# Tuning a helical minibinder against an ESAT-6-like protein

The target, an ESAT-6-like protein from Mycolicibacterium: MAADEVRVNAHEAFNTAHVVANHAQELHEELQRLTQEWANLSHGWQGVAASAYTQSWEEWQEGARKIVDVLSDEAEKLARAAAMYDETDSSSAHALNELDL

The starting binder, 84 residues long: DKKIKKFKKKLGKLHKKIVKILEEIVAGKKELGVDVKEIRKALKEFVKPSDKFLDKLGDDGDDIKKAIKKLKEILEELEKYDDD

Modelled complex:
């Protein structure tokens, strides 16, 4: 992999990583809201049907929690990896600000 | 009944967002040559519970079904990257 190609792709990955990290945080909040909606939906359920739904929900919720956590962690790792390759943009931004004044 | 429909809609929206974020992270990691092992593992553990839960809720959740199919396709793609 050529160094120039990696740095160009890192610039795109850097921008994407920050957007993705924000979206991953939104996933945590959406999972919390969905959990509240499940509680509301299932509140009046009783009997064998309620037990079957609760079991599949709990299995889903655990898997969902894990994937959302991993996406958050991996987005942060992607942002750090991209930042290591994006050294030029930070210097260029500071230089442009000084020149344009 | 109405509550179940609203819940399925929100569940589908969440699955779609997971797909979108997953695709963006995988694309970024591919560009940087970073491994995808933890994402593959977590995705594998999410797909089966998603199928089971959808089966319990009923098949009229088209958005959920499409999102789960997409997740399975991504998992298959990630398993091709496991060369270690």
């Amino acid at each position: 992999m050529a160094a120039d190609e990696v740095r160009v792709n890192a610039h795109e990955a850097f921008n994407t990583a920050h957007v993705v990290a924000n979206h991953a945080q939104e996933l945590h909040e959406e999972l919390q809201r969905l959990t509240q909606e499940w509680a509301n939906l299932s509140h009046g359920w009783q009997g064998v049907a309620a037990s079957a739904y609760t079991q599949s929900w709990e299995e889903w919720q655990e898997g969902a929690r894990k994937i959302v956590d991993v996406l958050s962690d991996e987005a942060e790792k992607l942002a750090r990896a991209a930042a290591m390759y994006d050294e030029t943009d930070s210097s260029s931004a500071h230089a442009l600000n000084e020149l344009d004044l | 009944d109405k509550k179940i429909k609203k819940f399925k809609k929100k569940l589908g929206k969440l699955h779609k967002k997971i797909v979108k974020i997953l695709e963006e992270i995988v694309a970024g990691k591919k560009e940087l040559g970073v491994d995808v092992k933890e994402i593959r593992k977590a995705l594998k553990e999410f797909v089966k519970p998603s199928d089971k839960f959808l089966d319990k809720l009923g098949d009229d959740g088209d958005d959920i079904k499409k999102a789960i199919k997409k997740l399975k396709e991504i998992l298959e793609e990630l398993e091709k990257y496991d060369d270690d």

The site ran along the target's helices, with aromatic W38, Y53, W57 and W60 toward one end, aliphatic V20, L27, I67 and L71 further along, and acidic residues at the edges. The binder covered it with its first two helices.

All structures and binding effects here were computed, not measured in a laboratory. Each mutant was built on the baseline, the best design so far, and compared with it. Changes always refer to the binder.

## Mutant 1

With K3->R + F7->L + L11->R + L14->Q, the binder was predicted to hold the target less firmly. In helix 1, L7 kept the old phenylalanine's partners with a smaller side chain, R11 brought charge against target W57 and W60, and Q14 left W60 to hydrogen-bond with target E30. A less hydrophobic face may have suited this patch poorly, though no change was tested alone.

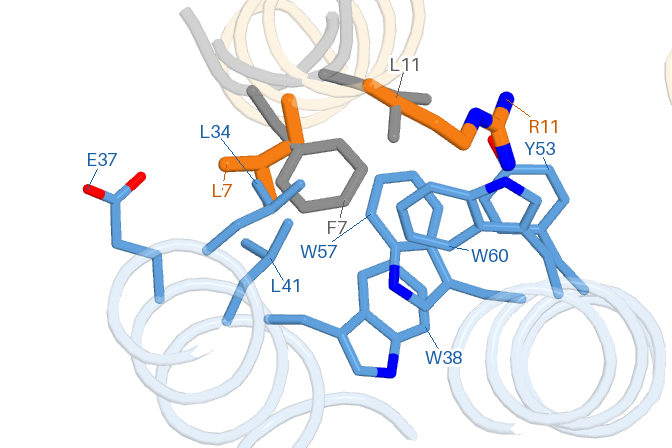
F7->L and L11->R near target L34, W38, W57 and W60, with old side chains gray, new ones orange and target residues blue. These views use one predicted model apiece and draw its polar contacts as dashes; the text follows the consensus of the predictions, so the two can differ.

## Mutant 2

L22->E + E31->A left predicted binding about level with the baseline. E22 largely gave up the leucine's packing on target L71, while A31 still touched target N9. Neither original side chain seemed essential.

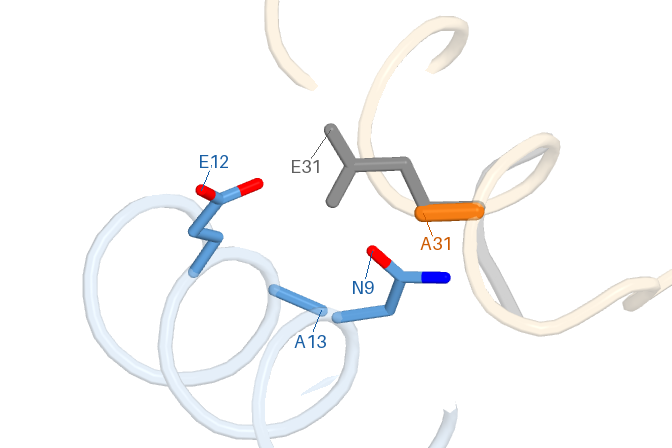
E31->A beside target N9, E12 and A13.

## Mutant 3

Given L14->F + P49->L, the model expected essentially unaltered binding. F14 reached beyond target W60 to residues including L27, L31 and L34, and L49 kept the proline's partners. Binder H15 lost its hydrogen bond to W60, however, and such losses may have offset the extra packing.

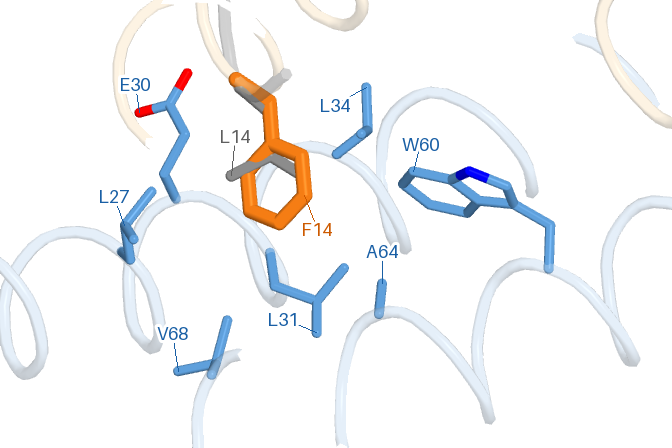
L14->F among target L27, L31, L34 and W60.

## Mutant 4

When the binder took on L11->I + E31->S + L32->F + F46->M, the predicted result was weaker binding. I11 kept its partners, S31 let go of target N9, and F32 exchanged target A10 for Y85. In helix 2, M46 lost the phenylalanine's contact with target W60, a plausible but unproven cause.

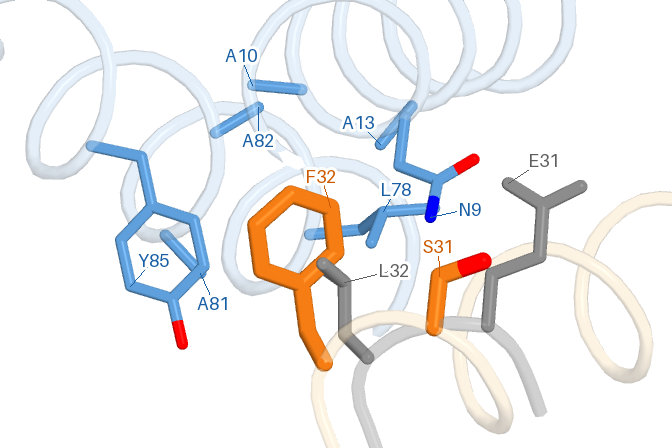
L32->F and E31->S near target N9, A13, A81 and Y85.

## Mutant 5

Once I39->V + F46->P were made, the binder was predicted to bind far worse, and the model could not place it reliably. Binder F46 had lain across target W60, G63, A64 and I67, where the tiny glycine and alanine leave room for a ring. Proline probably both vacated that space and disturbed helix 2.

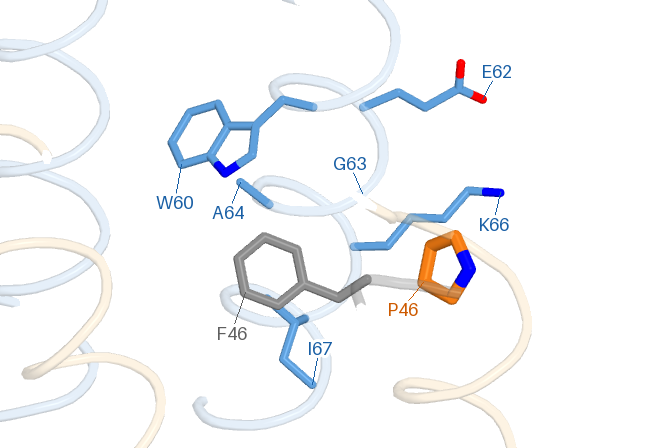
F46->P laid onto the earlier design's pose, near target W60, G63, A64 and I67.

## Mutant 6

With E24->Q + I39->K + F46->I + K52->W, the predicted hold on the target was far weaker. No trustworthy pose emerged, so new contacts could not be read. The changes removed both the F46 ring and the K52 salt bridge to target E59, and either could have mattered.

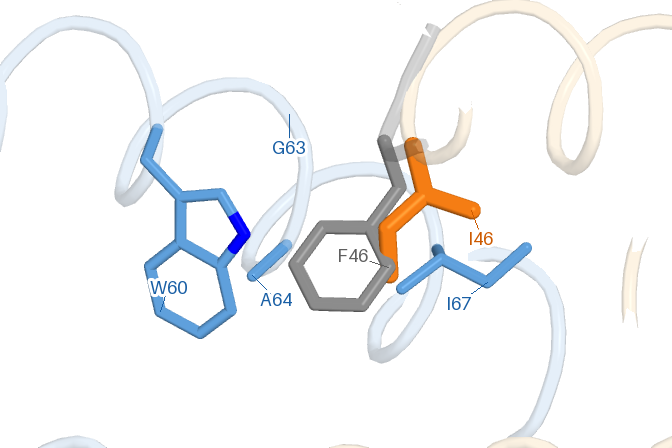
F46->I with target W60, G63, A64 and I67.

## Mutant 7

H15->Y + E31->T + F46->L + S50->Y made predicted binding deteriorate. Y15 preserved the hydrogen bond to target W60, and Y50 added packing on target E59 and W60, but L46 no longer reached target G63 or I67. Even a hydrophobic replacement apparently covered this surface less well than phenylalanine.

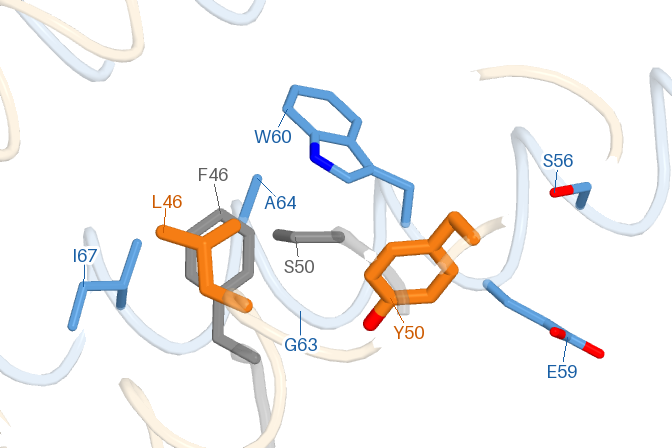
F46->L and S50->Y around target E59, W60, G63 and I67.

## Mutant 8

Given L11->F + K29->R + I39->R + L43->F, the model expected diminished binding. R29 retained a salt bridge to target E74, R39 added another, and F43 settled on target I67. Meanwhile F11 lost target L34, and binder L22 and I25 lost target L71. Charge pairing may have been poor compensation for that hydrophobic packing.

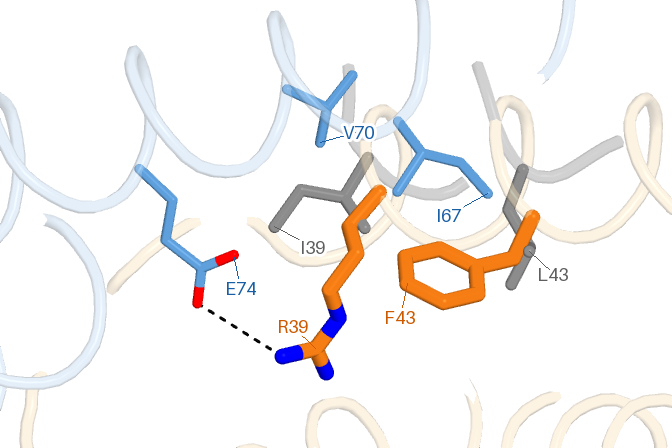
I39->R and L43->F facing target I67, V70 and E74.

## Mutant 9

Adopting I25->L + K29->L brought a predicted improvement in binding, and this mutant became the baseline. L25 kept target V20 and L71 while trading A75 for E74 and L78. L29 gave up the lysine's salt bridge to E74 and also packed on L78. Extending the hydrophobic face of helix 1 may have outweighed an exposed charge pair.

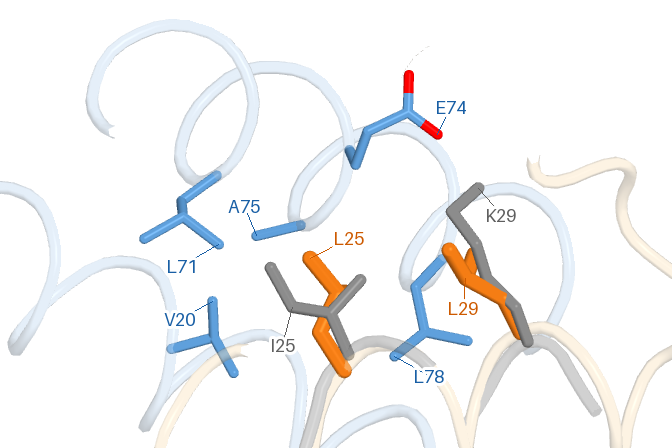
I25->L and K29->L against target V20, L71, E74 and L78.

## Mutant 10

On the new baseline, L14->K + E31->K was predicted to bind about equally well. K14 swapped packing on target L27 and W60 for a salt bridge to target E30, and K31 swapped a hydrogen bond to target N9 for a salt bridge to E12. The nearby acids probably accommodated both lysines.

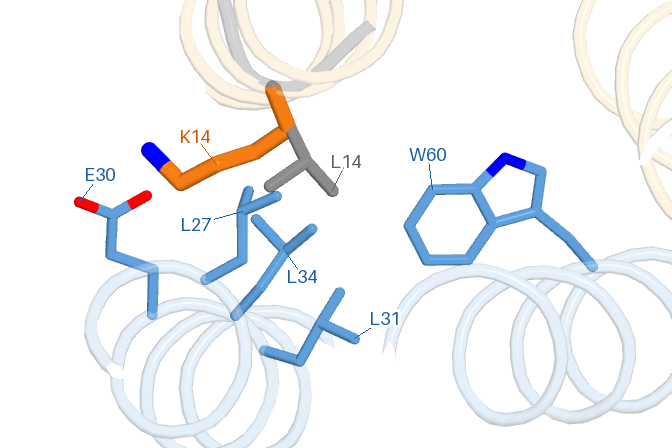
L14->K near target L27, E30 and W60.

## Mutant 11

With K10->R + E31->V + F53->E + L57->M, the modelled binder held the target less firmly. Binder F53 had nestled among target W38, S56, W57 and W60. Glutamate lost that packing and sat near the like charge of target E59. This seemed the likeliest cause, since R10 kept its salt bridge to target E37 and M57 gained contacts.

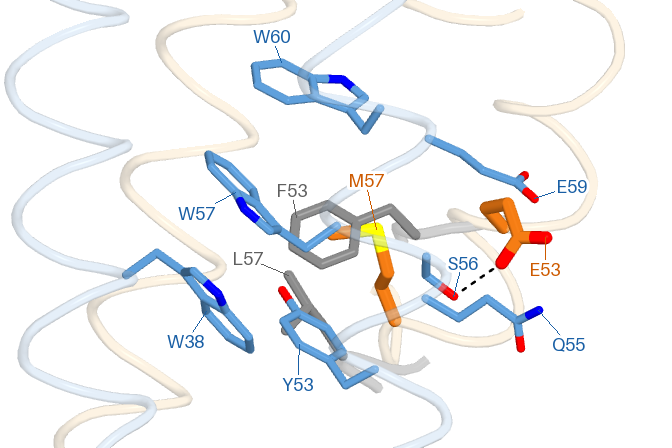
F53->E and L57->M near target W38, Y53, W57, E59 and W60.

## Mutant 12

I4->L + E31->D kept computed binding roughly steady. L4 packed on target L41 as isoleucine had, while the shorter D31 lost hold of target N9. That hydrogen bond, at the end of helix 1, apparently contributed little.

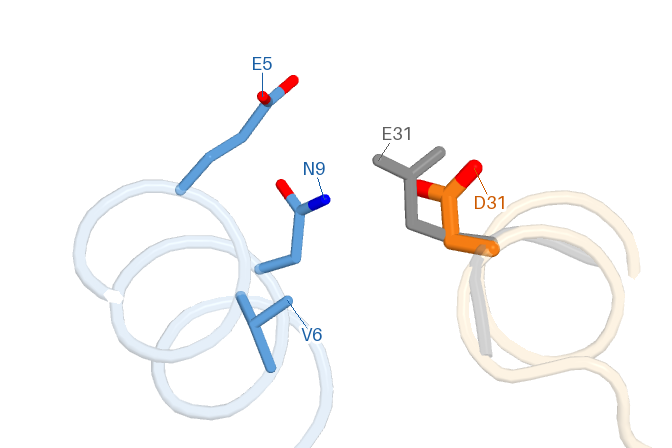
E31->D near target E5, V6 and N9.

## Mutant 13

Given L11->F + L14->H + D35->W + I39->H, the model expected greatly diminished binding. H14 left target L27 and W60 to hydrogen-bond with E30, and loop residue W35 lost the aspartate's salt bridge to target K77. The pose shifted, separating binder F7 from target L34 and breaking the H15 hydrogen bond to target W60. Bulky F11, now against target L34, W57 and W60, may have helped displace helix 1.

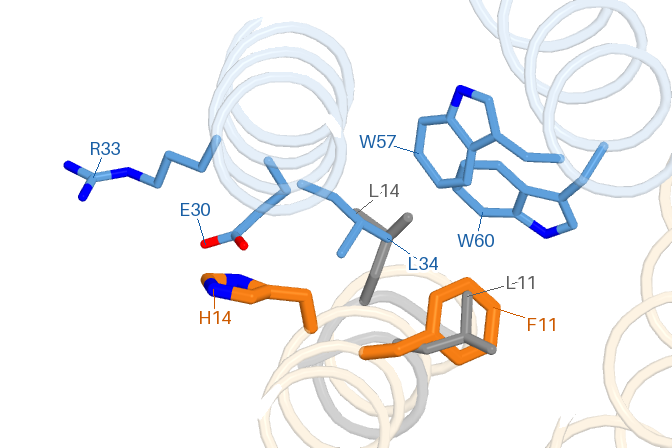
L14->H and L11->F near target E30, L34, W57 and W60, with the old binder laid onto the new pose.

## Mutant 14

Taking on L32->N + I39->V + E45->N + K52->T produced no clear change in predicted binding. N32 lost target A13, A81 and A82, and the salt bridges to target K66 and E59 disappeared, so these outer contacts looked dispensable. Tolerance of V39 here also pointed to proline as the trouble in mutant 5.

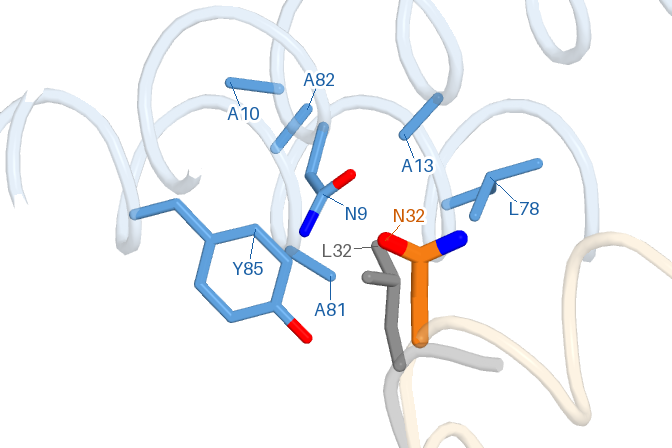
L32->N near target A13, L78, A81, A82 and Y85.

## Mutant 15

After K3->M + E38->F, the binder was predicted to bind about as well as before. M3 rested on target L41, which lysine had only brushed, while F38 merely grazed target V70, E74 and K77. Added hydrophobicity seemed to buy little at these margins.

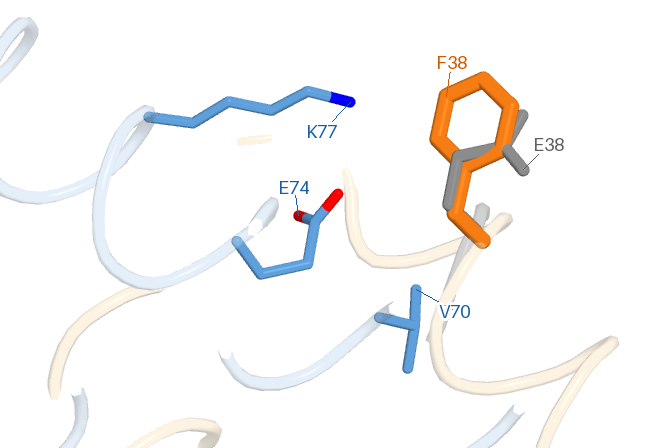
E38->F beside target V70, E74 and K77.

## Mutant 16

With K6->R + L14->I + I21->T + E24->L, the binder was predicted to hold the target more firmly, and this became the baseline. R6 formed a new salt bridge to target E37. I14 kept target W60 and traded L27 for E30, L31 and L34. T21 retained its packing and added a hydrogen bond to target H23, while L24 stayed peripheral. Polar pairing and fuller packing may both have helped, but their shares could not be separated.

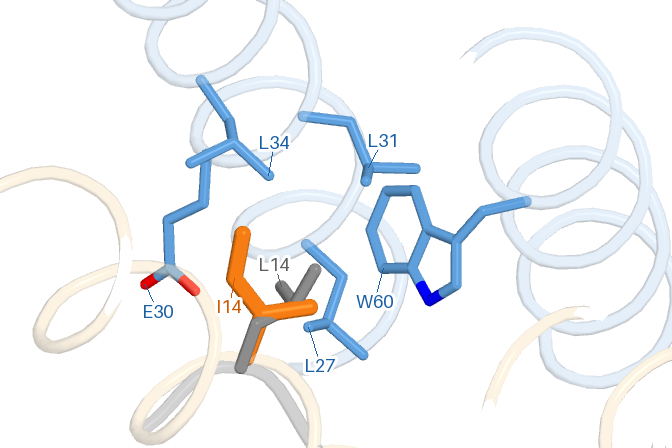
L14->I among target E30, L31, L34 and W60.

## Mutant 17

K10->R + P49->V left predicted binding much as it was. R10 kept the salt bridge to target E37 but lay near the positive target R33, and V49 added contact with target W60. Binder I18 lost target I67, so small gains and losses may have cancelled.

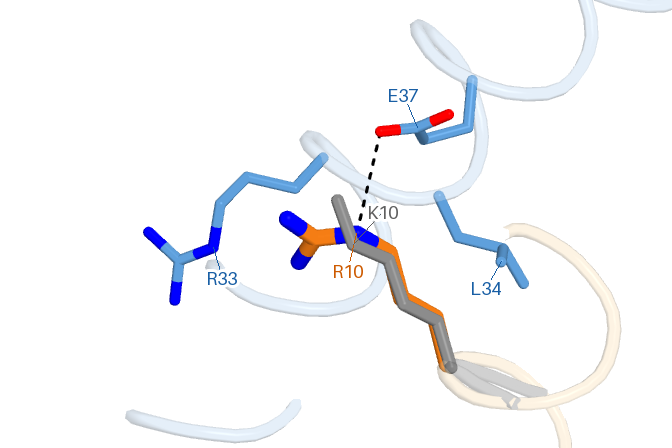
K10->R near target R33, L34 and E37.

## What the target wants from a binder

The best design was mutant 16, which carried K6->R + L14->I + I21->T + E24->L + I25->L + K29->L and had a confidently predicted interface.

Its sequence: DKKIKRFKKKLGKIHKKIVKTLELLVAGLKELGVDVKEIRKALKEFVKPSDKFLDKLGDDGDDIKKAIKKLKEILEELEKYDDD

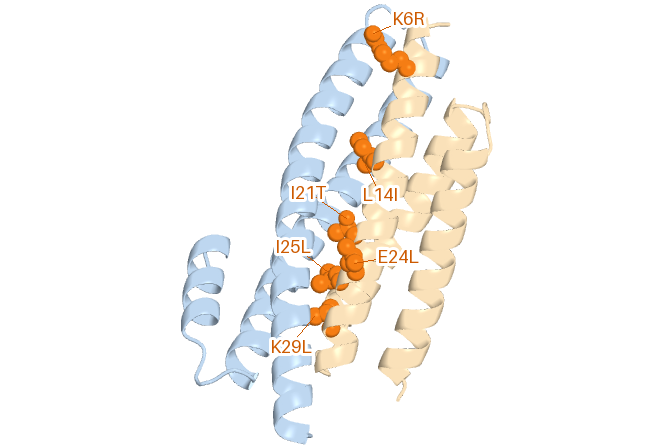
The final complex, with the target pale blue, the binder pale orange and side chains that differ from the start as orange spheres.

The predictions favor keeping the binder's core around target W38, W57 and W60: phenylalanine at 7, 46 and 53, and leucine at 11. Every mutant that replaced one of these fared worse, although always alongside other changes. Position 14 was more forgiving, with isoleucine in the best design.

Further along, they favor aliphatic binder residues at 18, 25 and 29, facing target L27, I67, L71 and L78. At the edges, they favor matched polar groups: binder R6 and K10 for target E37, K17 for E26 and E30, and T21 for H23. Binder positions 31, 32, 45 and 52 tolerated substitution.

The predictions argue against proline at 46, an acid at 53, and giving up core packing for extra salt bridges. More contacts alone did not reliably mean better predicted binding.